# Mutating a nanobody against sigma-70 region 4

The target is region 4 of sigma-70 from Paludibacter jiangxiensis.

Target sequence: MLQKHPKAMETTKRKSKKKAVIQRNTYTADQRAKARRYYLMGLNLQEISILLDNAPVRTIEKWQIKEQWAALREIEPIKARALSLQAAGKSYTEIAETLSINRTTVWRYLKQAKSTDKM

Starting nanobody, numbered sequentially along the chain: EVQLVESGGGLVQPGGSLRLSCAASDYSFIINLAGWYRQAPGKGREFVAAISSSGQTFYADSVKGRFTISRDNSKNTVYLQMNSLRAEDTAVYYCAAAIEGYPDGVYWGQGTQVTVSS

Predicted starting complex, target first:
Amino acid sequence: MLQKHPKAMETTKRKSKKKAVIQRNTYTADQRAKARRYYLMGLNLQEISILLDNAPVRTIEKWQIKEQWAALREIEPIKARALSLQAAGKSYTEIAETLSINRTTVWRYLKQAKSTDKM
Amino acid sequence: EVQLVESGGGLVQPGGSLRLSCAASDYSFIINLAGWYRQAPGKGREFVAAISSSGQTFYADSVKGRFTISRDNSKNTVYLQMNSLRAEDTAVYYCAAAIEGYPDGVYWGQGTQVTVSS
Repeated sequence: MLQKHPKAMETTKRKSKKKAVIQRNTYTADQRAKARRYYLMGLNLQEISILLDNAPVRTIEKWQIKEQWAALREIEPIKARALSLQAAGKSYTEIAETLSINRTTVWRYLKQAKSTDKM
Repeated sequence: EVQLVESGGGLVQPGGSLRLSCAASDYSFIINLAGWYRQAPGKGREFVAAISSSGQTFYADSVKGRFTISRDNSKNTVYLQMNSLRAEDTAVYYCAAAIEGYPDGVYWGQGTQVTVSS
């Protein structure tokens, strides 16, 4: 068995063959919103691609950058915690101290949450 | 109204096991993705595992081979079986879900404490 490190073997392993699964790349706003929620739940772009029927990772990455999903994911659990503390009767000041954020930020998070009454 | 209720947390010795449950308040909700997350004191919330409506599973590298996520669609319940627990698994564990027809965000449970201590 004479294996002399042929570079040509690496080119045959490139995953370009998998891209033939995606025949059309038109994506609705609904599919983009699903991808955003999956990202907020911590999935990486490849995992999101799987759930969107192998949507191209590059397309999902463009959405993630344009809509700043990384920043949204950082604040999502803090906003959820602020809502829980308010429901438990905590003041904005107490919430701010508990979460180590400004009272103005607490007010903004809770104001945004009140607009979700349609849930 | 969507509500997620976690249960099954507790104190366990290293090497032990726990099973967490997360139940949705209404069986009519279709959960597109459900997941488990954890937050240790002084740290950010960390992804642990997720399961799709079709049963596809995803795991953080730190828990692969030790934790198993599953779901029972008839009860709208998601489970996290945690085996071979270690001290670094100590955290509050939260479940979360993306629900069909509810586009505005992710729904989170209140959390359940898991403590691994000898």

Every structure and every effect on binding described here is a computational prediction, not a measurement.

## Q56M

Gln56, in the binder's CDR2, rests against target Leu51. The methionine mutant scores about level with the starting design and is not kept. Met56 lies against target Ile50 instead, so it probably just trades one nonpolar contact for another.

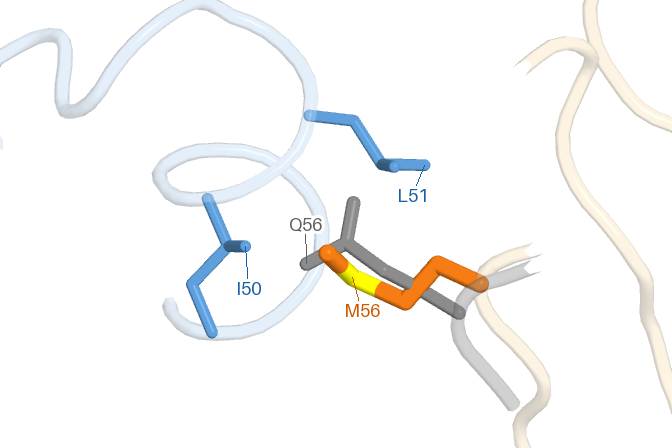
Q56M beside target Ile50 and Leu51, with the old side chain gray, the new one orange and target residues blue. Each close-up shows one of several predicted models, with close polar atoms joined by dashes; the text counts only contacts that most of the models share.

## I99Q and G105Y

In the binder's CDR3, Ile99 hydrogen bonds through its backbone to target Arg37, which Gly105 only grazes. The pair is a predicted loss. The mutant cannot be placed reliably on the target, so contacts offer no explanation.

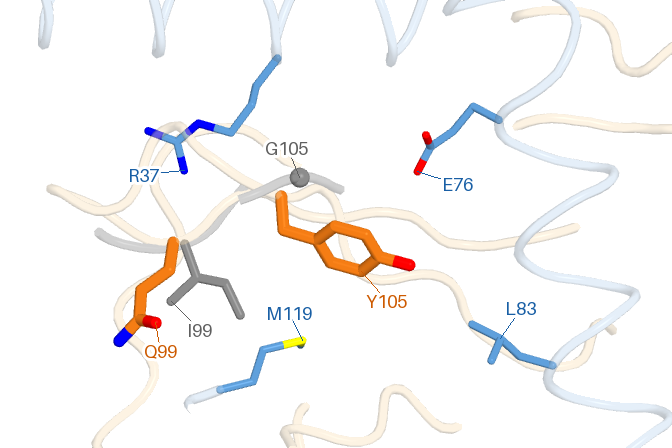
I99Q and G105Y laid onto the earlier pose, with target Arg37, Glu76, Leu83 and Met119.

## N32D and V106R

Binder Asn32, in CDR1, lies against target Tyr38, while Val106 in CDR3 covers target Arg37, Leu40 and Met41. The calculation disfavors this mutant.

Asp32 forms a salt bridge with target Arg37 and a hydrogen bond to Tyr38. Arg106 pairs with target Glu76, bonds to the Leu40 backbone and still touches Met41. However, the hydrogen bonds from binder Ile99 to target Arg37 and from binder Trp108 to target Glu76 disappear. Charged groups must shed water to enter an interface, and the new pairs may not repay that cost.

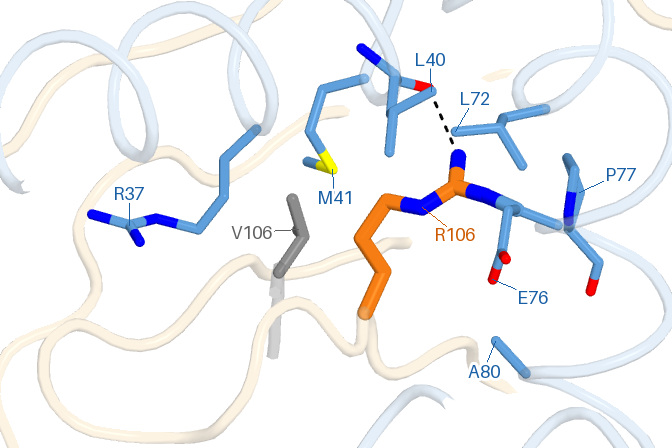
V106R among target Arg37, Leu40, Met41, Leu72, Glu76, Pro77 and Ala80.

## S52G and G105N

Ser52 in the binder's CDR2 brushes target Leu51, and Gly105 is just within reach of target Arg37. Predicted binding is essentially unchanged, so the starting design stays.

Both new residues remain peripheral, but the pose shifts. Binder Leu33 gains target Leu51 and binder Phe58 gains target Ile50, while Val106 leaves target Leu40 and Trp108 loses its bond to target Glu76. These changes plausibly cancel.

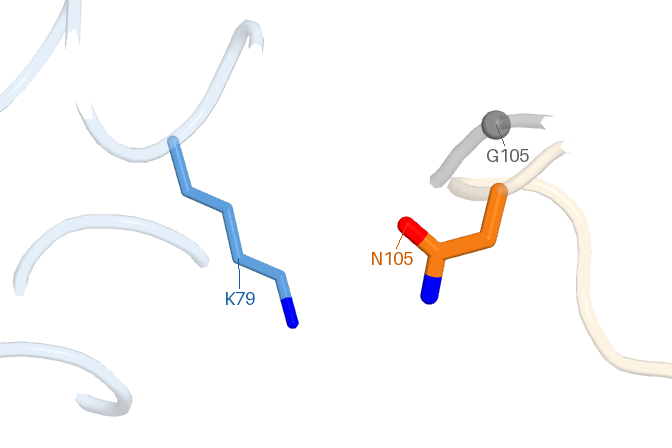
G105N near target Lys79, with the old binder laid onto the new pose.

## N32D and L33D

Binder Asn32 touches target Tyr38, and its neighbor Leu33 sits among target Tyr38, Met41 and Leu43. Putting aspartate at both is expected to reduce affinity. No dependable pose emerges. A carboxylate would be a poor match for the greasy surface under Leu33, although that mutation is not tested alone.

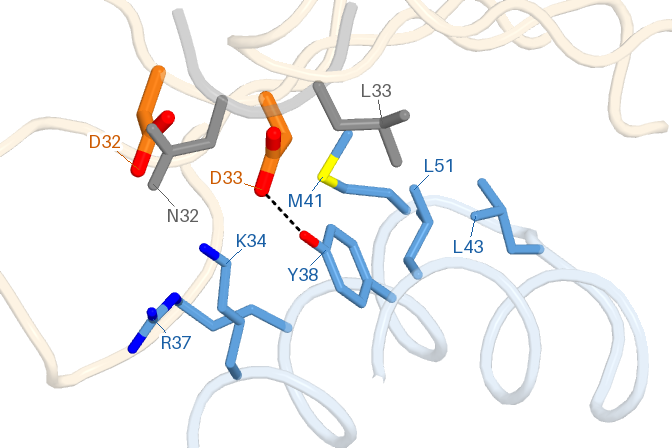
N32D and L33D with target Lys34, Arg37, Tyr38, Met41, Leu43 and Leu51.

## A98D and V106W

Ala98 in the binder's CDR3 leans on target Arg37, and Val106 contacts target Arg37, Leu40 and Met41. This mutant is predicted to bind much more tightly and becomes the best design so far.

Asp98 makes a salt bridge with target Arg37 and touches Tyr38. Trp106 keeps target Leu40 and Met41 and extends to Glu76, Pro77 and Ala80. The pose shifts, letting framework residues Gln39 and Tyr94 hydrogen bond to target Arg81, while the bonds made by binder Ile99 and Trp108 are lost. A matched charge beside a broad ring on a mostly nonpolar surface is a likely reason for the gain, but the two contributions cannot be separated.

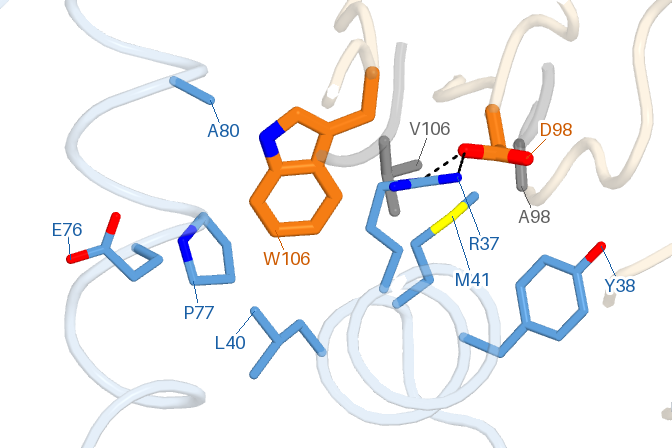
A98D and V106W with target Arg37, Tyr38, Leu40, Met41, Glu76, Pro77 and Ala80.

## S52G and D104R

Binder Ser52 makes only slight contact with target Leu51, and Asp104 in CDR3 has no consistent partner. The mutant scores above the best design so far, and both mutations are carried forward.

Arg104 forms a salt bridge with target Asp30, which an aspartate would tend to repel. Gly52 stays marginal, but binder Leu33 and Gln56 now settle against target Leu51. Since S52G came without a net gain earlier, the charge reversal is a tempting explanation, though the partner mutation and background both differ.

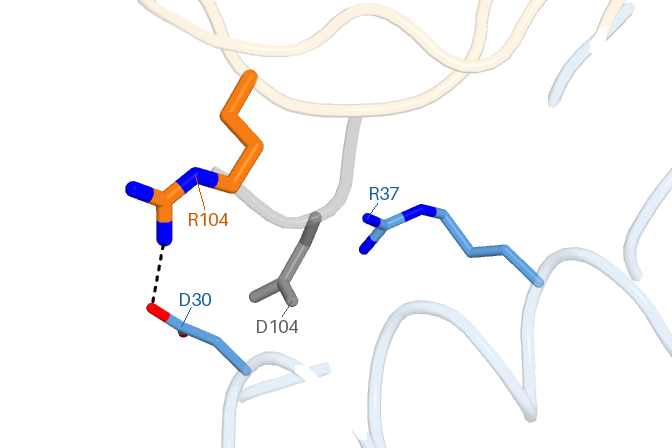
D104R with target Asp30 and Arg37, the old binder laid onto the new pose.

## L33R and R104Y

Binder Leu33 now contacts target Tyr38, Met41, Leu43 and Leu51, while Arg104 pairs with target Asp30. Replacing both brings a large predicted loss, and the binder's placement becomes uncertain. The mutant puts a charge at a hydrophobic site and removes a salt bridge, and either could be responsible.

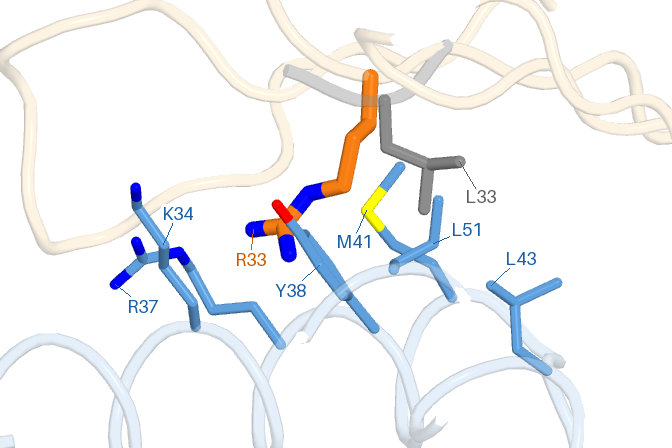
L33R laid onto the earlier pose, among target Lys34, Arg37, Tyr38, Met41, Leu43 and Leu51.

## Y107T

Tyr107, at the end of the binder's CDR3, skims target Ser84. Threonine here is favored by the calculation and joins the best design so far.

Thr107 hydrogen bonds to target Ser84. In the adjoining framework, the Gly109 backbone bonds to target Arg81 and Gln110 reaches target Lys90, although binder Trp106 gives up target Glu76. This gain belongs to one mutation. The shorter side chain probably places its hydroxyl better and lets the following strand approach the target helix.

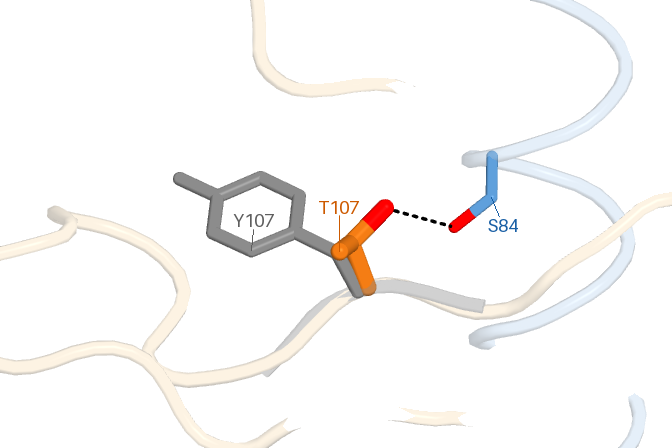
Y107T beside target Ser84.

## N32I and W106Q

Binder Asn32 now only grazes target Lys34 and Tyr38, whereas Trp106 spreads over target Arg37, Leu40, Met41 and Ala80. The mutant scores far below the best design so far.

Ile32 remains marginal. Gln106 bonds to the backbone of target Arg37 and keeps Met41, but no longer covers Leu40 or Ala80. The binder framework gains hydrogen bonds to target Arg81 and Leu40, yet binder Leu33 loses target Leu43, Gln56 loses target Leu51, and Glu100 loses a salt bridge with target Lys34. The added polar contacts apparently cannot make up for these losses.

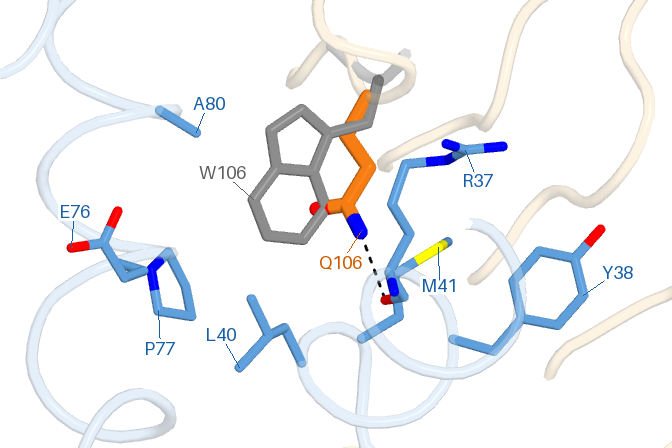
W106Q with target Arg37, Tyr38, Leu40, Met41, Glu76, Pro77 and Ala80.

## N32S and D98W

Binder Asn32 lies at the fringe of target Lys34 and Tyr38, while Asp98 pairs with target Arg37 and rests on Tyr38. These mutations are expected to reduce affinity sharply. The model finds no convincing arrangement for the complex. Exchanging a small charged partner for a bulky ring is the likelier cause, though N32S may contribute.

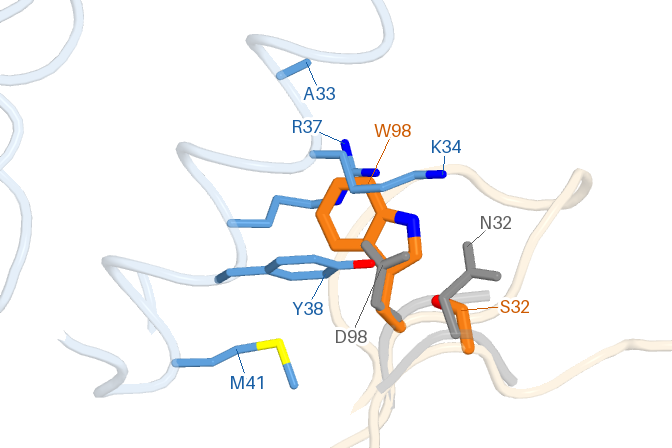
D98W and N32S laid onto the earlier pose, with target Ala33, Lys34, Arg37, Tyr38 and Met41.

## P103H

Pro103, in the binder's CDR3, has no steady contact in the best design so far. Histidine leaves predicted affinity about the same and is not adopted. It only brushes the target's terminal Asp117, Lys118 and Met119, probably too lightly to matter.

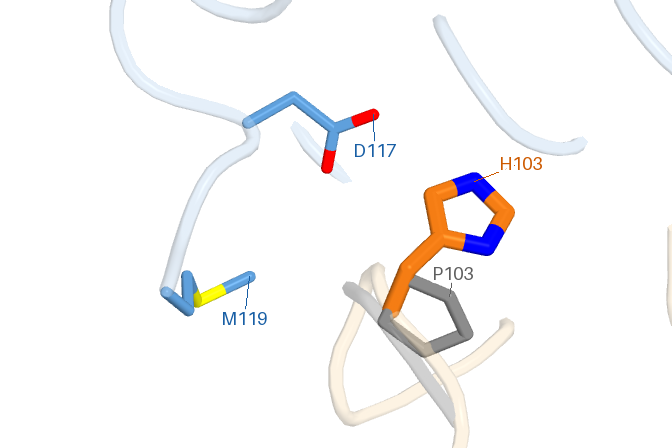
P103H near target Asp117 and Met119.

## P103K

The same unengaged binder proline becomes lysine. The calculation is again indifferent, and proline stays. Lys103 finds no lasting partner, which suggests that this side chain mostly faces solvent.

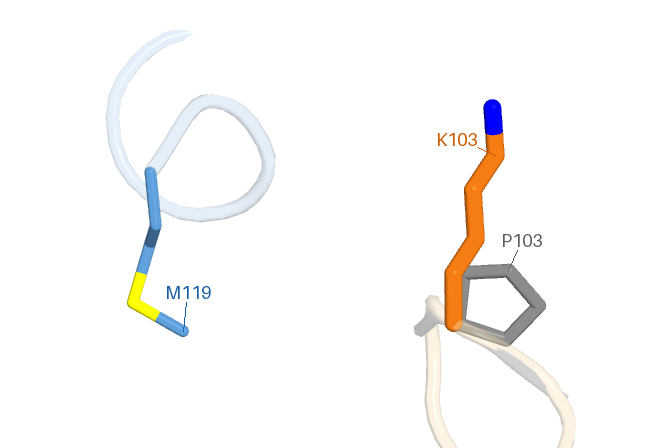
P103K near target Met119.

## F58L and W106F

Phe58, by the binder's CDR2, lies across target Leu43, Glu47 and Leu51, and Trp106 covers target Arg37, Leu40, Met41 and Ala80. Shrinking both gives a large predicted loss, with no trustworthy pose. Both replacements are still hydrophobic, so size or shape probably matters at one or both sites.

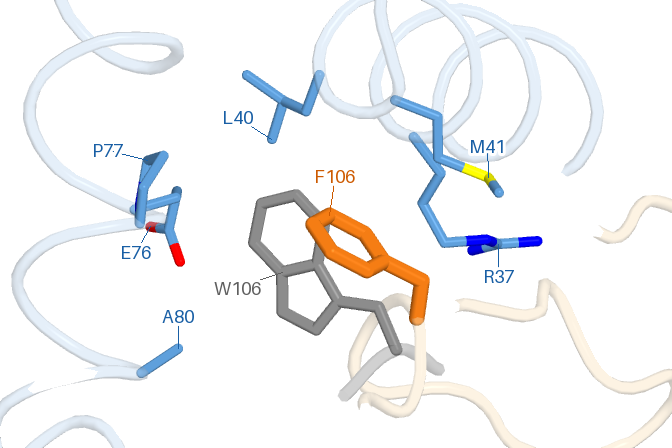
W106F with target Arg37, Leu40, Met41, Glu76, Pro77 and Ala80.

## G52R and P103W

Binder Gly52 sits at the edge of target Leu51, and Pro103 has no regular partner. The mutant is predicted to bind much more weakly, and its position on the target is unresolved. Because position 103 accepts histidine and lysine, suspicion falls on an arginine crowding target Leu51, but tryptophan is not ruled out.

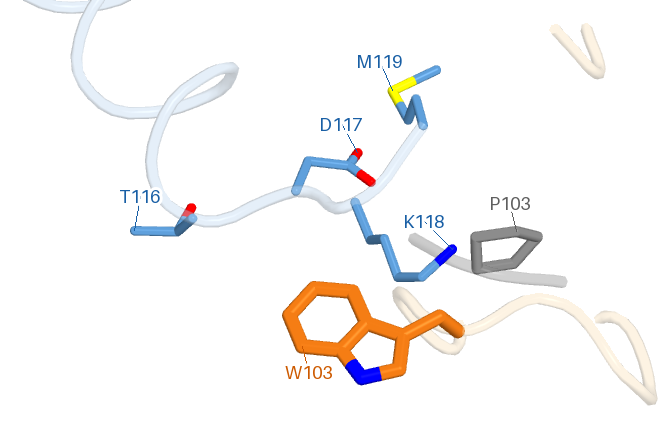
P103W near target Thr116, Asp117, Lys118 and Met119.

## G105L

Binder Gly105 makes only glancing contact with target Arg37. Leucine here is strongly disfavored by the calculation.

Leu105 adds no real contact. Meanwhile binder Trp106 loses target Arg37, framework Gln3 loses target Ala88, and the Gln110 backbone loses its bond to target Arg81. Glycine permits backbone angles that most residues resist, so leucine may distort the loop. Asparagine, which adopts such angles fairly readily, was tolerated alongside S52G in the starting design.

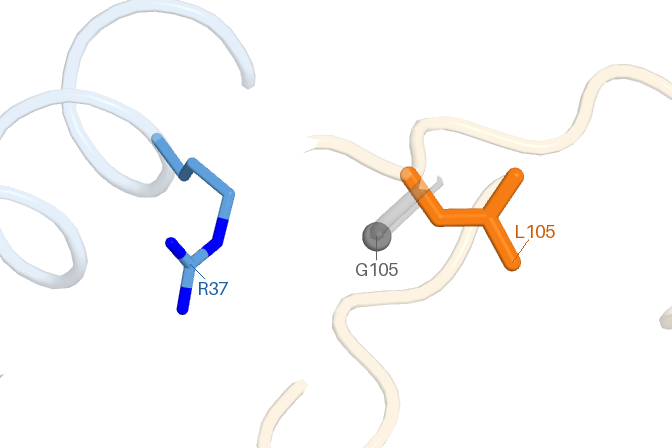
G105L beside target Arg37.

## L33I and A96R

Binder Leu33 nestles among target Tyr38, Met41, Leu43 and Leu51, and Ala96, at the base of CDR3, just reaches target Met41. The result is a large predicted loss without a credible pose. Arginine may be too long and polar for the space by Met41, or isoleucine's branching may spoil the fit at 33.

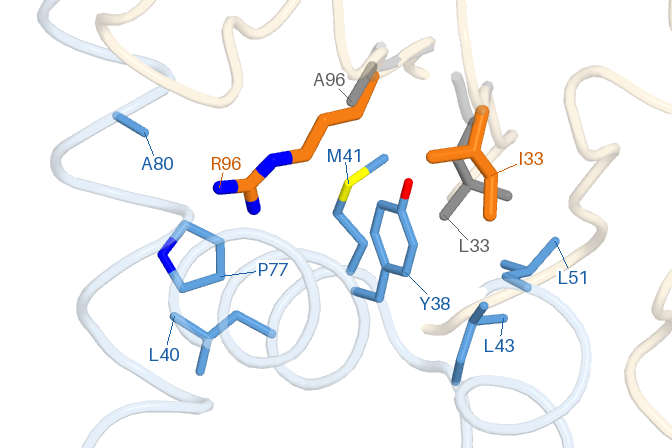
L33I and A96R laid onto the earlier pose, with target Tyr38, Leu40, Met41, Leu43, Leu51, Pro77 and Ala80.

## L33V and G105R

Binder Leu33 spans target Tyr38, Met41, Leu43 and Leu51, while Gly105 lies lightly against target Arg37. This mutant scores below the best design so far.

Val33 keeps target Tyr38 and Leu51 but seems too short for Met41 and Leu43. Arg105 merely skims target Arg37 and Asp117. Binder Tyr94 gains a hydrogen bond to target Arg81, but the Gly109 and Gln110 backbones lose theirs. Both thinner packing and a disturbed loop could contribute.

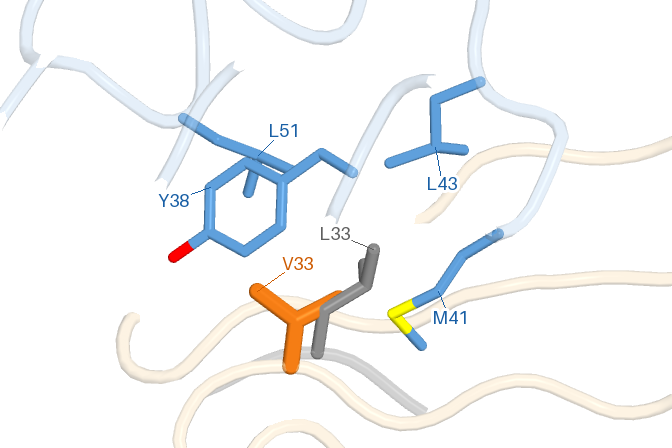
L33V with target Tyr38, Met41, Leu43 and Leu51.

## L33V and F58V

Binder Leu33 and Phe58 share target Leu43 and Leu51, with Leu33 also touching Tyr38 and Met41, and Phe58 touching Glu47. Valine at both is expected to reduce affinity greatly.

Neither valine reaches target Leu43, and Val33 also misses Met41. The pose shifts, with CDR2 gaining contacts at target Ile50, Leu51 and Asp53. Framework Arg45 loses target Arg73 and Pro77, and Gln3 loses target Ala88. The binder seems to move toward the shortened side chains at the expense of its other edge.

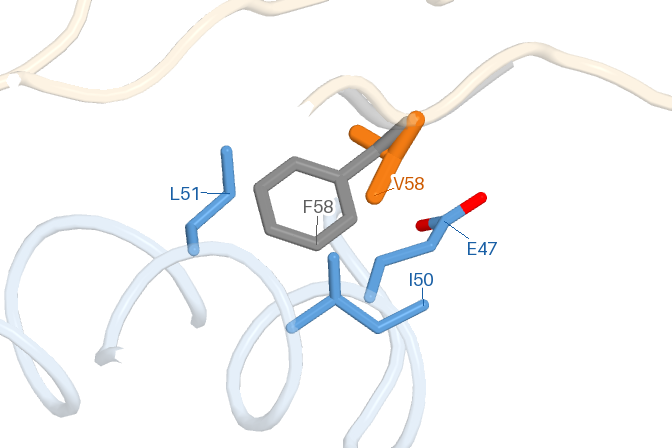
F58V with target Glu47, Ile50 and Leu51, the old binder laid onto the new pose.

## The final design

The best design overall carries S52G, A98D, D104R, V106W and Y107T. It scores far above the start, and its interface is predicted with confidence.

Final sequence: EVQLVESGGGLVQPGGSLRLSCAASDYSFIINLAGWYRQAPGKGREFVAAIGSSGQTFYADSVKGRFTISRDNSKNTVYLQMNSLRAEDTAVYYCAADIEGYPRGWTWGQGTQVTVSS

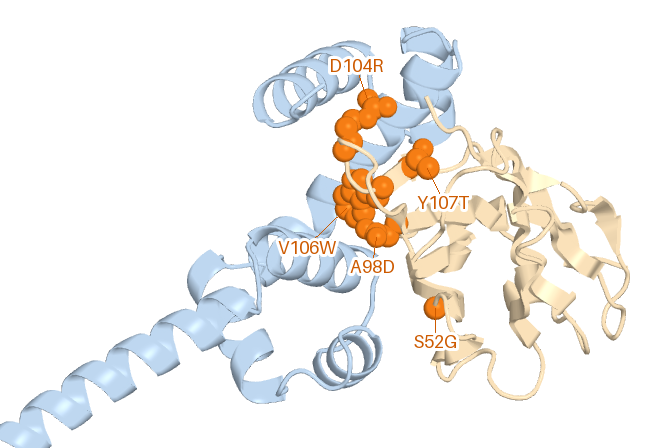
The final complex, with the target pale blue, the binder pale orange and the side chains that differ from the start as orange spheres.

## What this target wants from a binder

The predictions favor full coverage of the nonpolar surface formed by target Tyr38, Leu40, Met41, Leu43, Leu51 and Ala80. The binder supplies leucine at 33, phenylalanine at 58 and tryptophan at 106, supported by framework Tyr37 and Phe47. Every mutant replacing Leu33, Phe58 or Trp106 scores lower, although each carries two mutations.

Around that core, the favored design sets binder Asp98 against target Arg37 and Glu100 against target Lys34. Arginine is retained at 104, but its partner is uncertain, since it pairs with target Asp30 when introduced and lies against target Leu83 and Asp117 in the final model. A small hydroxyl side chain at 107 suits target Ser84 and appears to help binder residues 108 to 110 lie along the helix bearing target Arg81.

The calculations argue for keeping glycine at binder position 105 and probably small residues at 52 and 96. Modest changes at 56 and 103 make little predicted difference. Avoid placing charge on the hydrophobic core, shrinking the side chains that cover it, or trading that coverage for extra polar contacts.